Engineer: The target is a VapC family toxin from a type II toxin-antitoxin system in Actinomycetes.

Target: MTALVIEASVLVSLWLDLGDSPTISRRLEGTTLHAADHLFVEAVNVLRRRRNTGHLDRAAAETAFAGVTAAPIRRWPFALVSERMRELGPDVSTCDPAYVARAERLRAPLLTRDVKLSRVPGMRCDIEIC

Starting nanobody, numbered sequentially from its first residue: QVQLQESGGGLVQSGGSLRLSCAASRNLSSFNLMGWYRQAPGNQRELVASITSDGRANYVDSVKGRFTISRDIAENTVYLQMNSLNPEDTAVYYCKGLYASGYGFGFYWGKGTQVTVSS

The structures and the shifts in binding discussed here are all computed, by a model that scores predicted interfaces; none is measured.

The first candidate is L33F/Y103R/G104T, one change in CDR1 and two in CDR3. Which direction does binding move?

Analyst: Downward, by prediction, so the starting design stays the reference. There, the binder's Leu33 sits against target Trp15, Thr63 and Ala66, while Tyr103 and Gly104 only graze the edge around target Met1 and Gly30. The model can't place the changed side chains reliably, so there are no new contacts to compare. All three changes add bulk or charge, which may fit poorly, but no single one can be blamed.

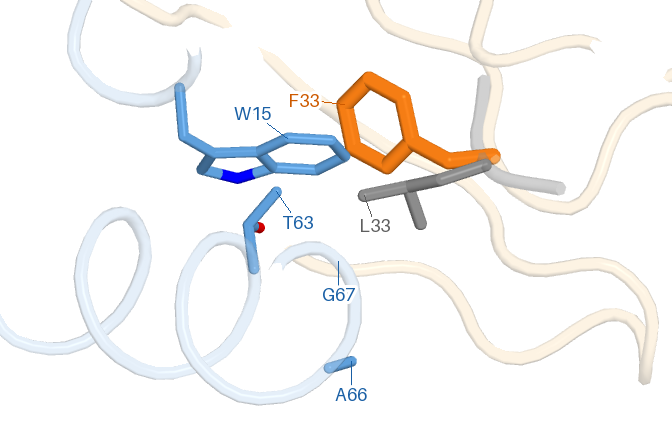
Close-up of L33F, with the old side chain gray, the new one orange, and target Trp15, Thr63, Ala66 and Gly67 blue. Dashes in these pictures mark polar contacts in a single prediction; some don't hold up in repeat predictions, and the text doesn't count them.

Engineer: Next, N32K in CDR1 with G102I in CDR3. Is the effect on affinity positive, negative or null?

Analyst: Null, as modelled, and the reference stays. Asn32's side chain hydrogen-bonds to the backbone of target Ala70 and also rests against that residue. Lys32 keeps the contact but loses the hydrogen bond. Residue 102 is marginal either way, just reaching target Met1. The lost bond is probably worth little here, though a small gain from Ile102 could be masking a cost.

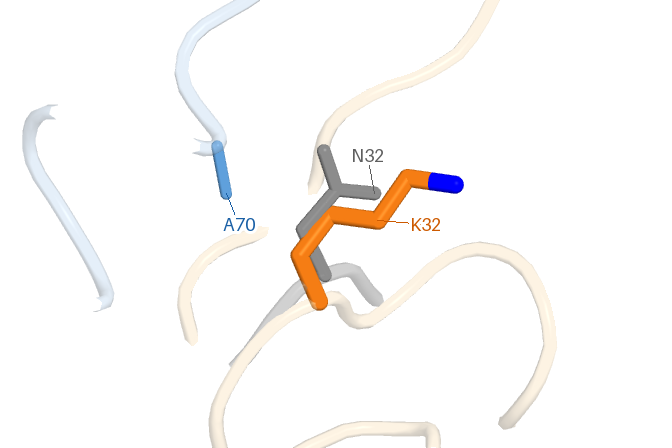
Close-up of N32K, with target Ala70.

Engineer: F105L swaps an aromatic side chain in CDR3 for a smaller aliphatic one. Does it sacrifice binding strength?

Analyst: No, predicted strength is preserved, without any gain, so the reference is unchanged. Phe105 lies against target Leu28, Leu33, Ala71 and Pro72. Leu105 holds on to Leu33 and Pro72 and gives up the other two. A likely reading is that this greasy patch wants a hydrophobic side chain but doesn't insist on an aromatic ring.

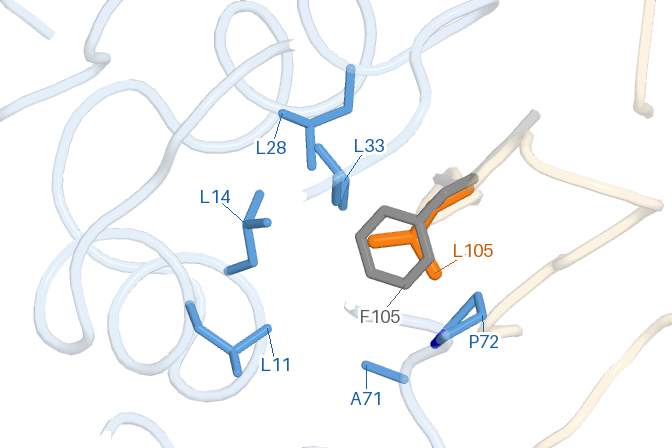
Close-up of F105L, with target Leu11, Leu14, Leu28, Leu33, Ala71 and Pro72.

Engineer: Y59D puts a negative charge in CDR2. What's the binding outcome?

Analyst: A predicted reduction; the reference stays. Tyr59 makes only light contact with target Arg58 and Ala59, and Asp59 does no better, forming no salt bridge with that arginine. The visible losses are among its neighbours: Leu47 leaves target Ala59, Asn58 loses its hydrogen bond to target Thr63, and Tyr108 loses one to target Glu29. The binder's Asp61 also ends up near target Asp57, where like charges repel. Adding another acid to this area probably disturbs it.

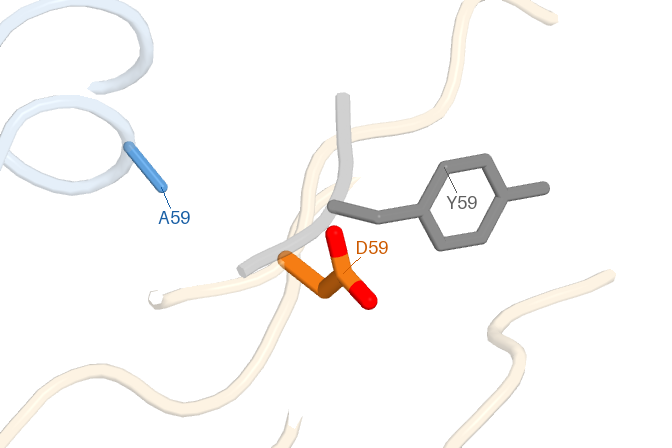
Close-up of Y59D, with target Ala59.

Engineer: Y103H is a single change in CDR3. Is it a gain-of-affinity substitution?

Analyst: No, affinity is predicted to be unchanged, and the reference stays. Tyr103 brushes target Met1 and Gly30 at the rim, and His103 does the same. A side chain with so little contact probably has little to lose.

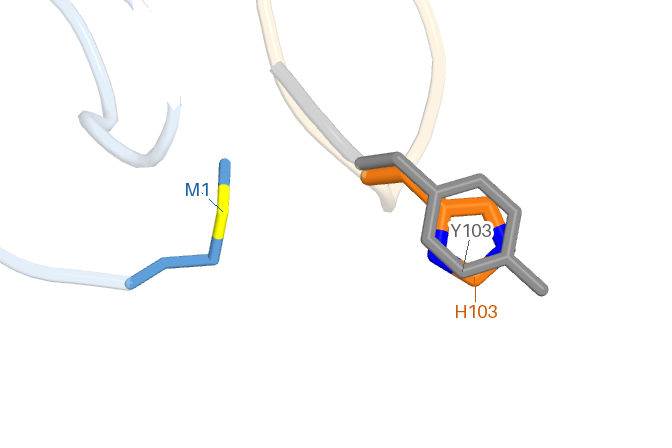
Close-up of Y103H, with target Met1.

Engineer: And G102A, right beside it? Which direction does binding move?

Analyst: Nowhere; the prediction is flat and the reference stands. Both Gly102 and Ala102 reach target Met1 only slightly. Tyr108 loses its packing against target Glu29, with no visible penalty. One extra methyl group at the rim seems to be tolerated.

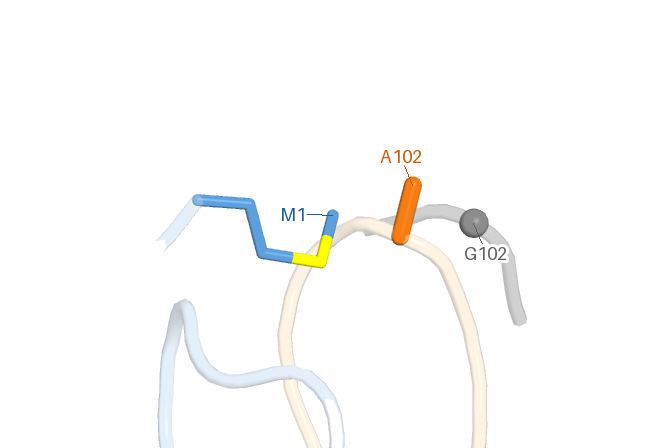
Close-up of G102A, with target Met1.

Engineer: N58G/Y59W/G104T joins two neighbouring CDR2 changes to one in CDR3. Is the effect on affinity positive, negative or null?

Analyst: Negative, by prediction, so the reference is kept. Asn58 is a busy residue: its side chain hydrogen-bonds to the backbone of target Ala59 and to Thr63, and it also packs against Ala59. Gly58 has no side chain to do any of that. Trp59 gains only light contacts, and Thr104 finds no lasting one. The whole binder shifts, and Leu47 and Val60 both come away from Ala59. Losing Asn58 is a plausible cause, but this candidate can't separate the three changes.

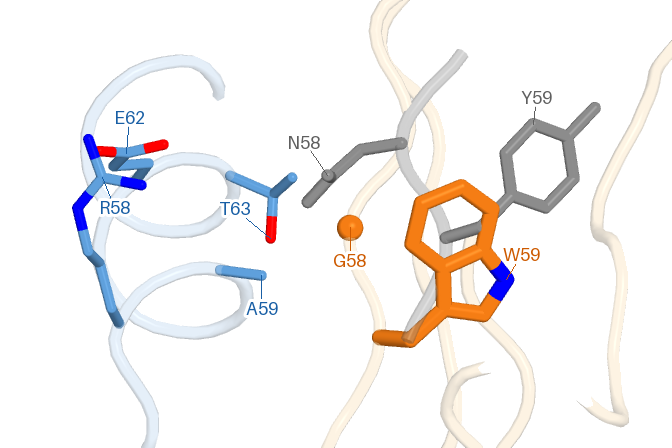
Close-up of N58G and Y59W, with target Arg58, Ala59, Glu62 and Thr63.

Engineer: Then N58G alone should help. Does it sacrifice binding strength?

Analyst: Yes, predicted strength is sacrificed, and the reference holds. With glycine, all of Asn58's contacts with Ala59 and Thr63 disappear. Leu47 again leaves Ala59, and Tyr108 loses its hydrogen bond to Glu29. There are gains elsewhere, including a salt bridge between the binder's Arg45 and target Asp17, but they don't make up for it. So N58G is harmful by itself in the model, probably because a polar anchor is gone.

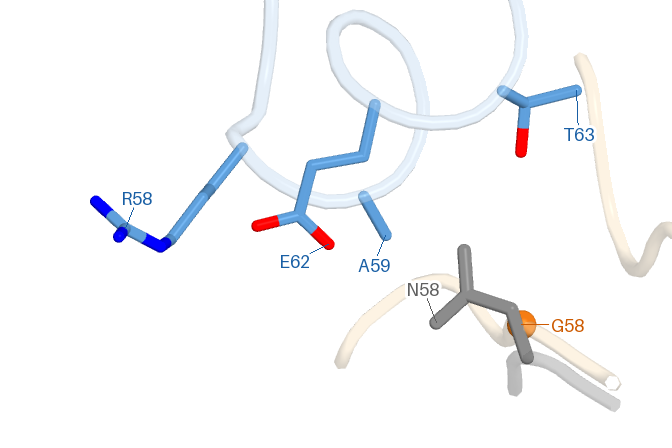
Close-up of N58G, with target Arg58, Ala59, Glu62 and Thr63.

Engineer: S50Q/F105M pairs a longer polar side chain in CDR2 with a flexible hydrophobic one in CDR3. What's the binding outcome?

Analyst: A large predicted reduction; the reference stays. Ser50 is small, and it both hydrogen-bonds to and packs against target Thr63. Phe105 covers the hydrophobic patch described earlier. Neither replacement can be placed with confidence, so the contacts can't say which one does the damage. Crowding by the longer Gln50 is one possibility.

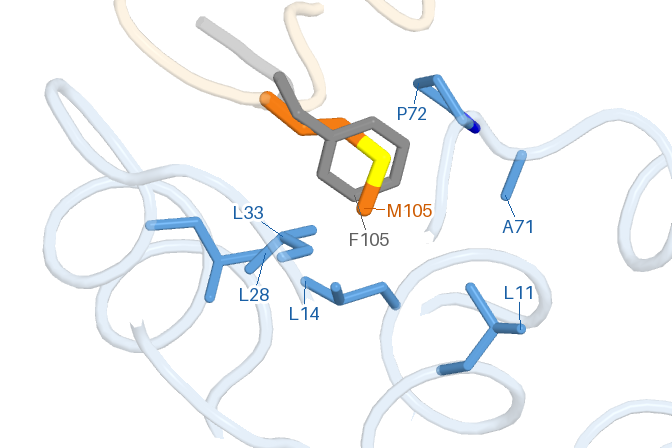
Close-up of F105M, with target Leu11, Leu14, Leu28, Leu33, Ala71 and Pro72.

Engineer: F105M comes back, now with L98Q, also in CDR3. Is L98Q/F105M a gain-of-affinity combination?

Analyst: Yes, affinity is predicted to improve, and this candidate becomes the reference. Leu98 only packs against target Trp15. Gln98 keeps that contact, hydrogen-bonds to Trp15 and to the backbone of Gly67, and packs against Gly67 too. Met105 stays on Leu33, Ala71 and Pro72, giving up Leu28. The new polar contacts are a plausible source of the gain, though the pair was not split. It also shows that Met105 is not harmful in every setting.

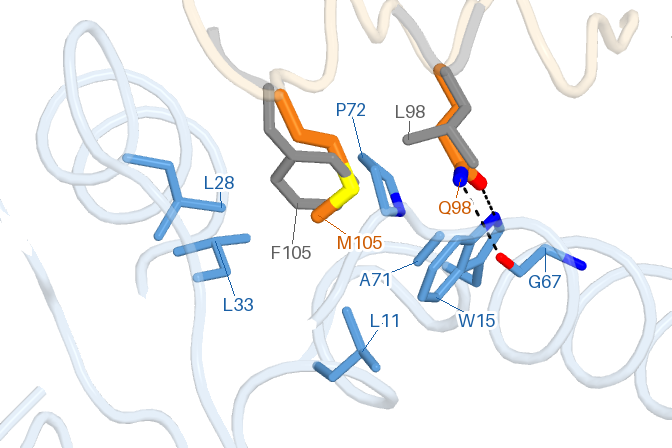
Close-up of F105M and L98Q, with target Leu11, Trp15, Leu28, Leu33, Gly67, Ala71 and Pro72.

Engineer: On that new reference, G104S adds a small hydroxyl in CDR3. Which direction does binding move?

Analyst: Upward, by prediction, and G104S is carried forward. Gly104 merely skims target Met1 and Thr31, whereas Ser104's side chain hydrogen-bonds to the backbone of Thr31. Next to it, Tyr103 now forms a backbone-to-backbone hydrogen bond with target Leu33 and packs against Ile73 and Arg74. Gln98 loses its bond to Trp15, evidently a price worth paying. The likely benefit is a small polar group that ties this part of the loop to the target.

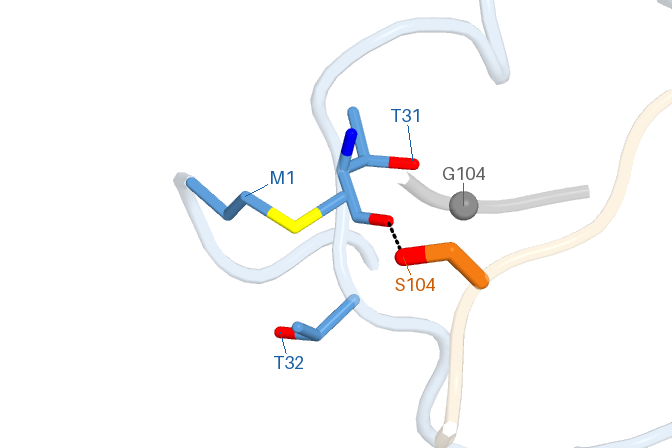
Close-up of G104S, with target Met1, Thr31 and Thr32.

Engineer: N32P/K96A/S101R has one change in CDR1 and two in CDR3. Is the effect on affinity positive, negative or null?

Analyst: Positive, as predicted, so all three join the reference. The contacts don't explain it. Pro32 still rests on target Ala70 but lacks asparagine's hydrogen bond, and Ala96 loses the one Lys96 made to the backbone of target Leu14. Residue 101 has no steady contact before or after. The credit can't be divided, but neither lost bond appears essential.

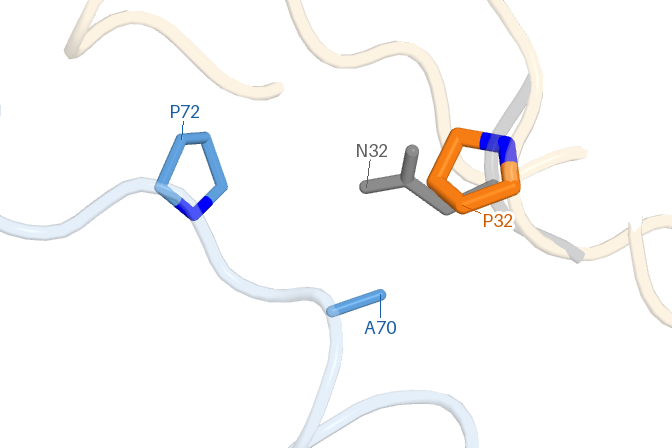
Close-up of N32P, with target Ala70 and Pro72.

Engineer: S30N is in CDR1. Does it sacrifice binding strength?

Analyst: No, predicted strength improves, and S30N enters the reference. Neither Ser30 nor Asn30 has a steady contact with the target, so the interface gives no reason for the gain. It should be held more loosely than a change with a visible new contact.

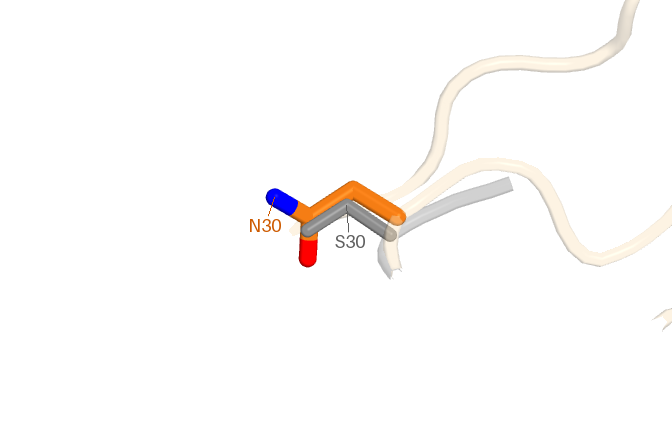
Close-up of S30N, with no target residue close enough to be drawn.

Engineer: Q98L/S104P/M105F restores the original residues at 98 and 105 and puts proline at 104. What's the binding outcome?

Analyst: A large predicted reduction, so the reference stays. Leu98 keeps Trp15 but loses the hydrogen bond to Gly67's backbone. Pro104 loses Ser104's bond to Thr31, and Tyr103 drops its contacts with Leu33, Ile73 and Arg74. Phe105 still covers Leu33 and Pro72. Losing polar anchors along CDR3 probably hurts, but the three changes can't be ranked.

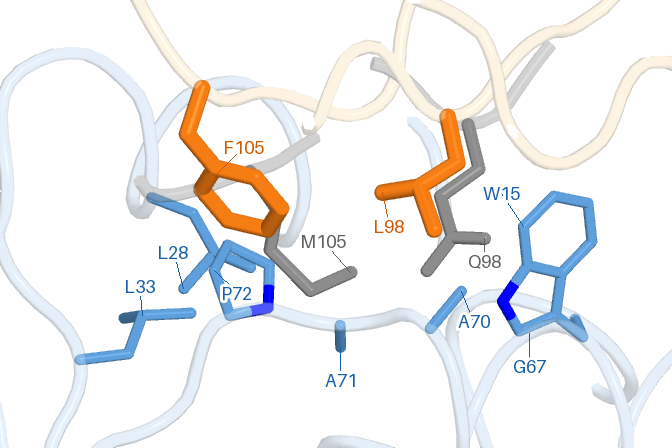
Close-up of M105F and Q98L, with target Trp15, Leu28, Leu33, Gly67, Ala70, Ala71 and Pro72.

Engineer: F107S removes an aromatic ring near the end of CDR3. Is it a gain-of-affinity substitution?

Analyst: No, it is predicted to reduce affinity, and the reference stays. Phe107 packs against target Leu14 and Trp15, and its backbone hydrogen-bonds to Ser25. Ser107 keeps the backbone bond but loses the packing. Nearby, Trp109 loses its contacts with Ser21 and Pro22. A small polar side chain probably can't fill the hydrophobic space the ring leaves.

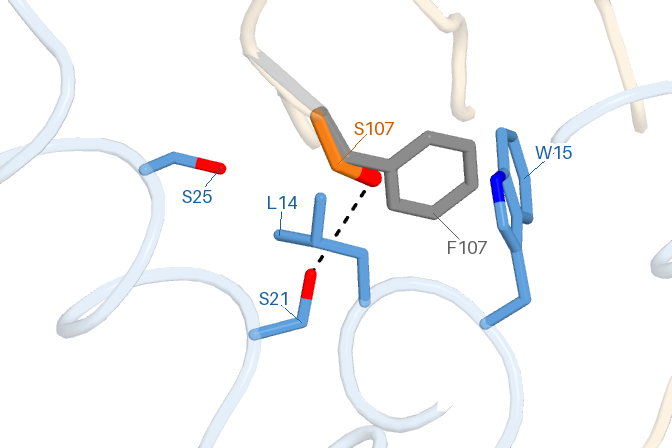
Close-up of F107S, with target Leu14, Trp15, Ser21 and Ser25.

Engineer: Which design ends up best overall?

Analyst: The one that took in S30N. It carries S30N/N32P/K96A/L98Q/S101R/G104S/F105M relative to the start, and is predicted to bind far better than the starting design.

Final design: QVQLQESGGGLVQSGGSLRLSCAASRNLSNFPLMGWYRQAPGNQRELVASITSDGRANYVDSVKGRFTISRDIAENTVYLQMNSLNPEDTAVYYCAGQYARGYSMGFYWGKGTQVTVSS

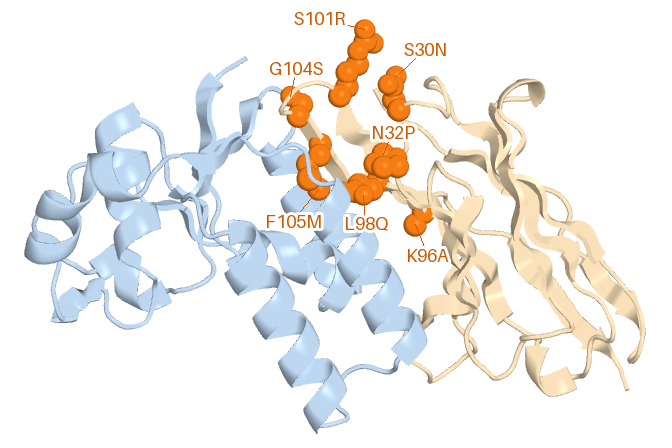
The whole final complex, with the target pale blue, the binder pale orange, and the side chains that differ from the start as orange spheres.

Engineer: So what does this target want from a binder?

Analyst: The predictions favor a hydrophobic core with well-placed polar anchors around it. At 107, keep an aromatic ring against Leu14 and Trp15. At 105, stay hydrophobic to cover Leu33 and Pro72: Phe and Leu score alike in the starting design, and Met belongs to an improved pair. In CDR2, keep Asn58 for Ala59 and Thr63, and avoid an acid at 59. Small Ser50 also serves Thr63; Gln there appears only in a failed pair, so the warning is tentative.

In CDR3, Ser104 is the best-supported gain, since it was tested alone and has a visible new bond to Thr31. Thr and Pro at 104 appear only in losing combinations. Gln98 looks useful for reaching Gly67, but its share is unproven. Position 32 seems to tolerate losing its hydrogen bond. Tyr103 could be swapped for His at no predicted cost in the starting design, but that was before Ser104 brought it into fuller contact, so the freedom may no longer apply.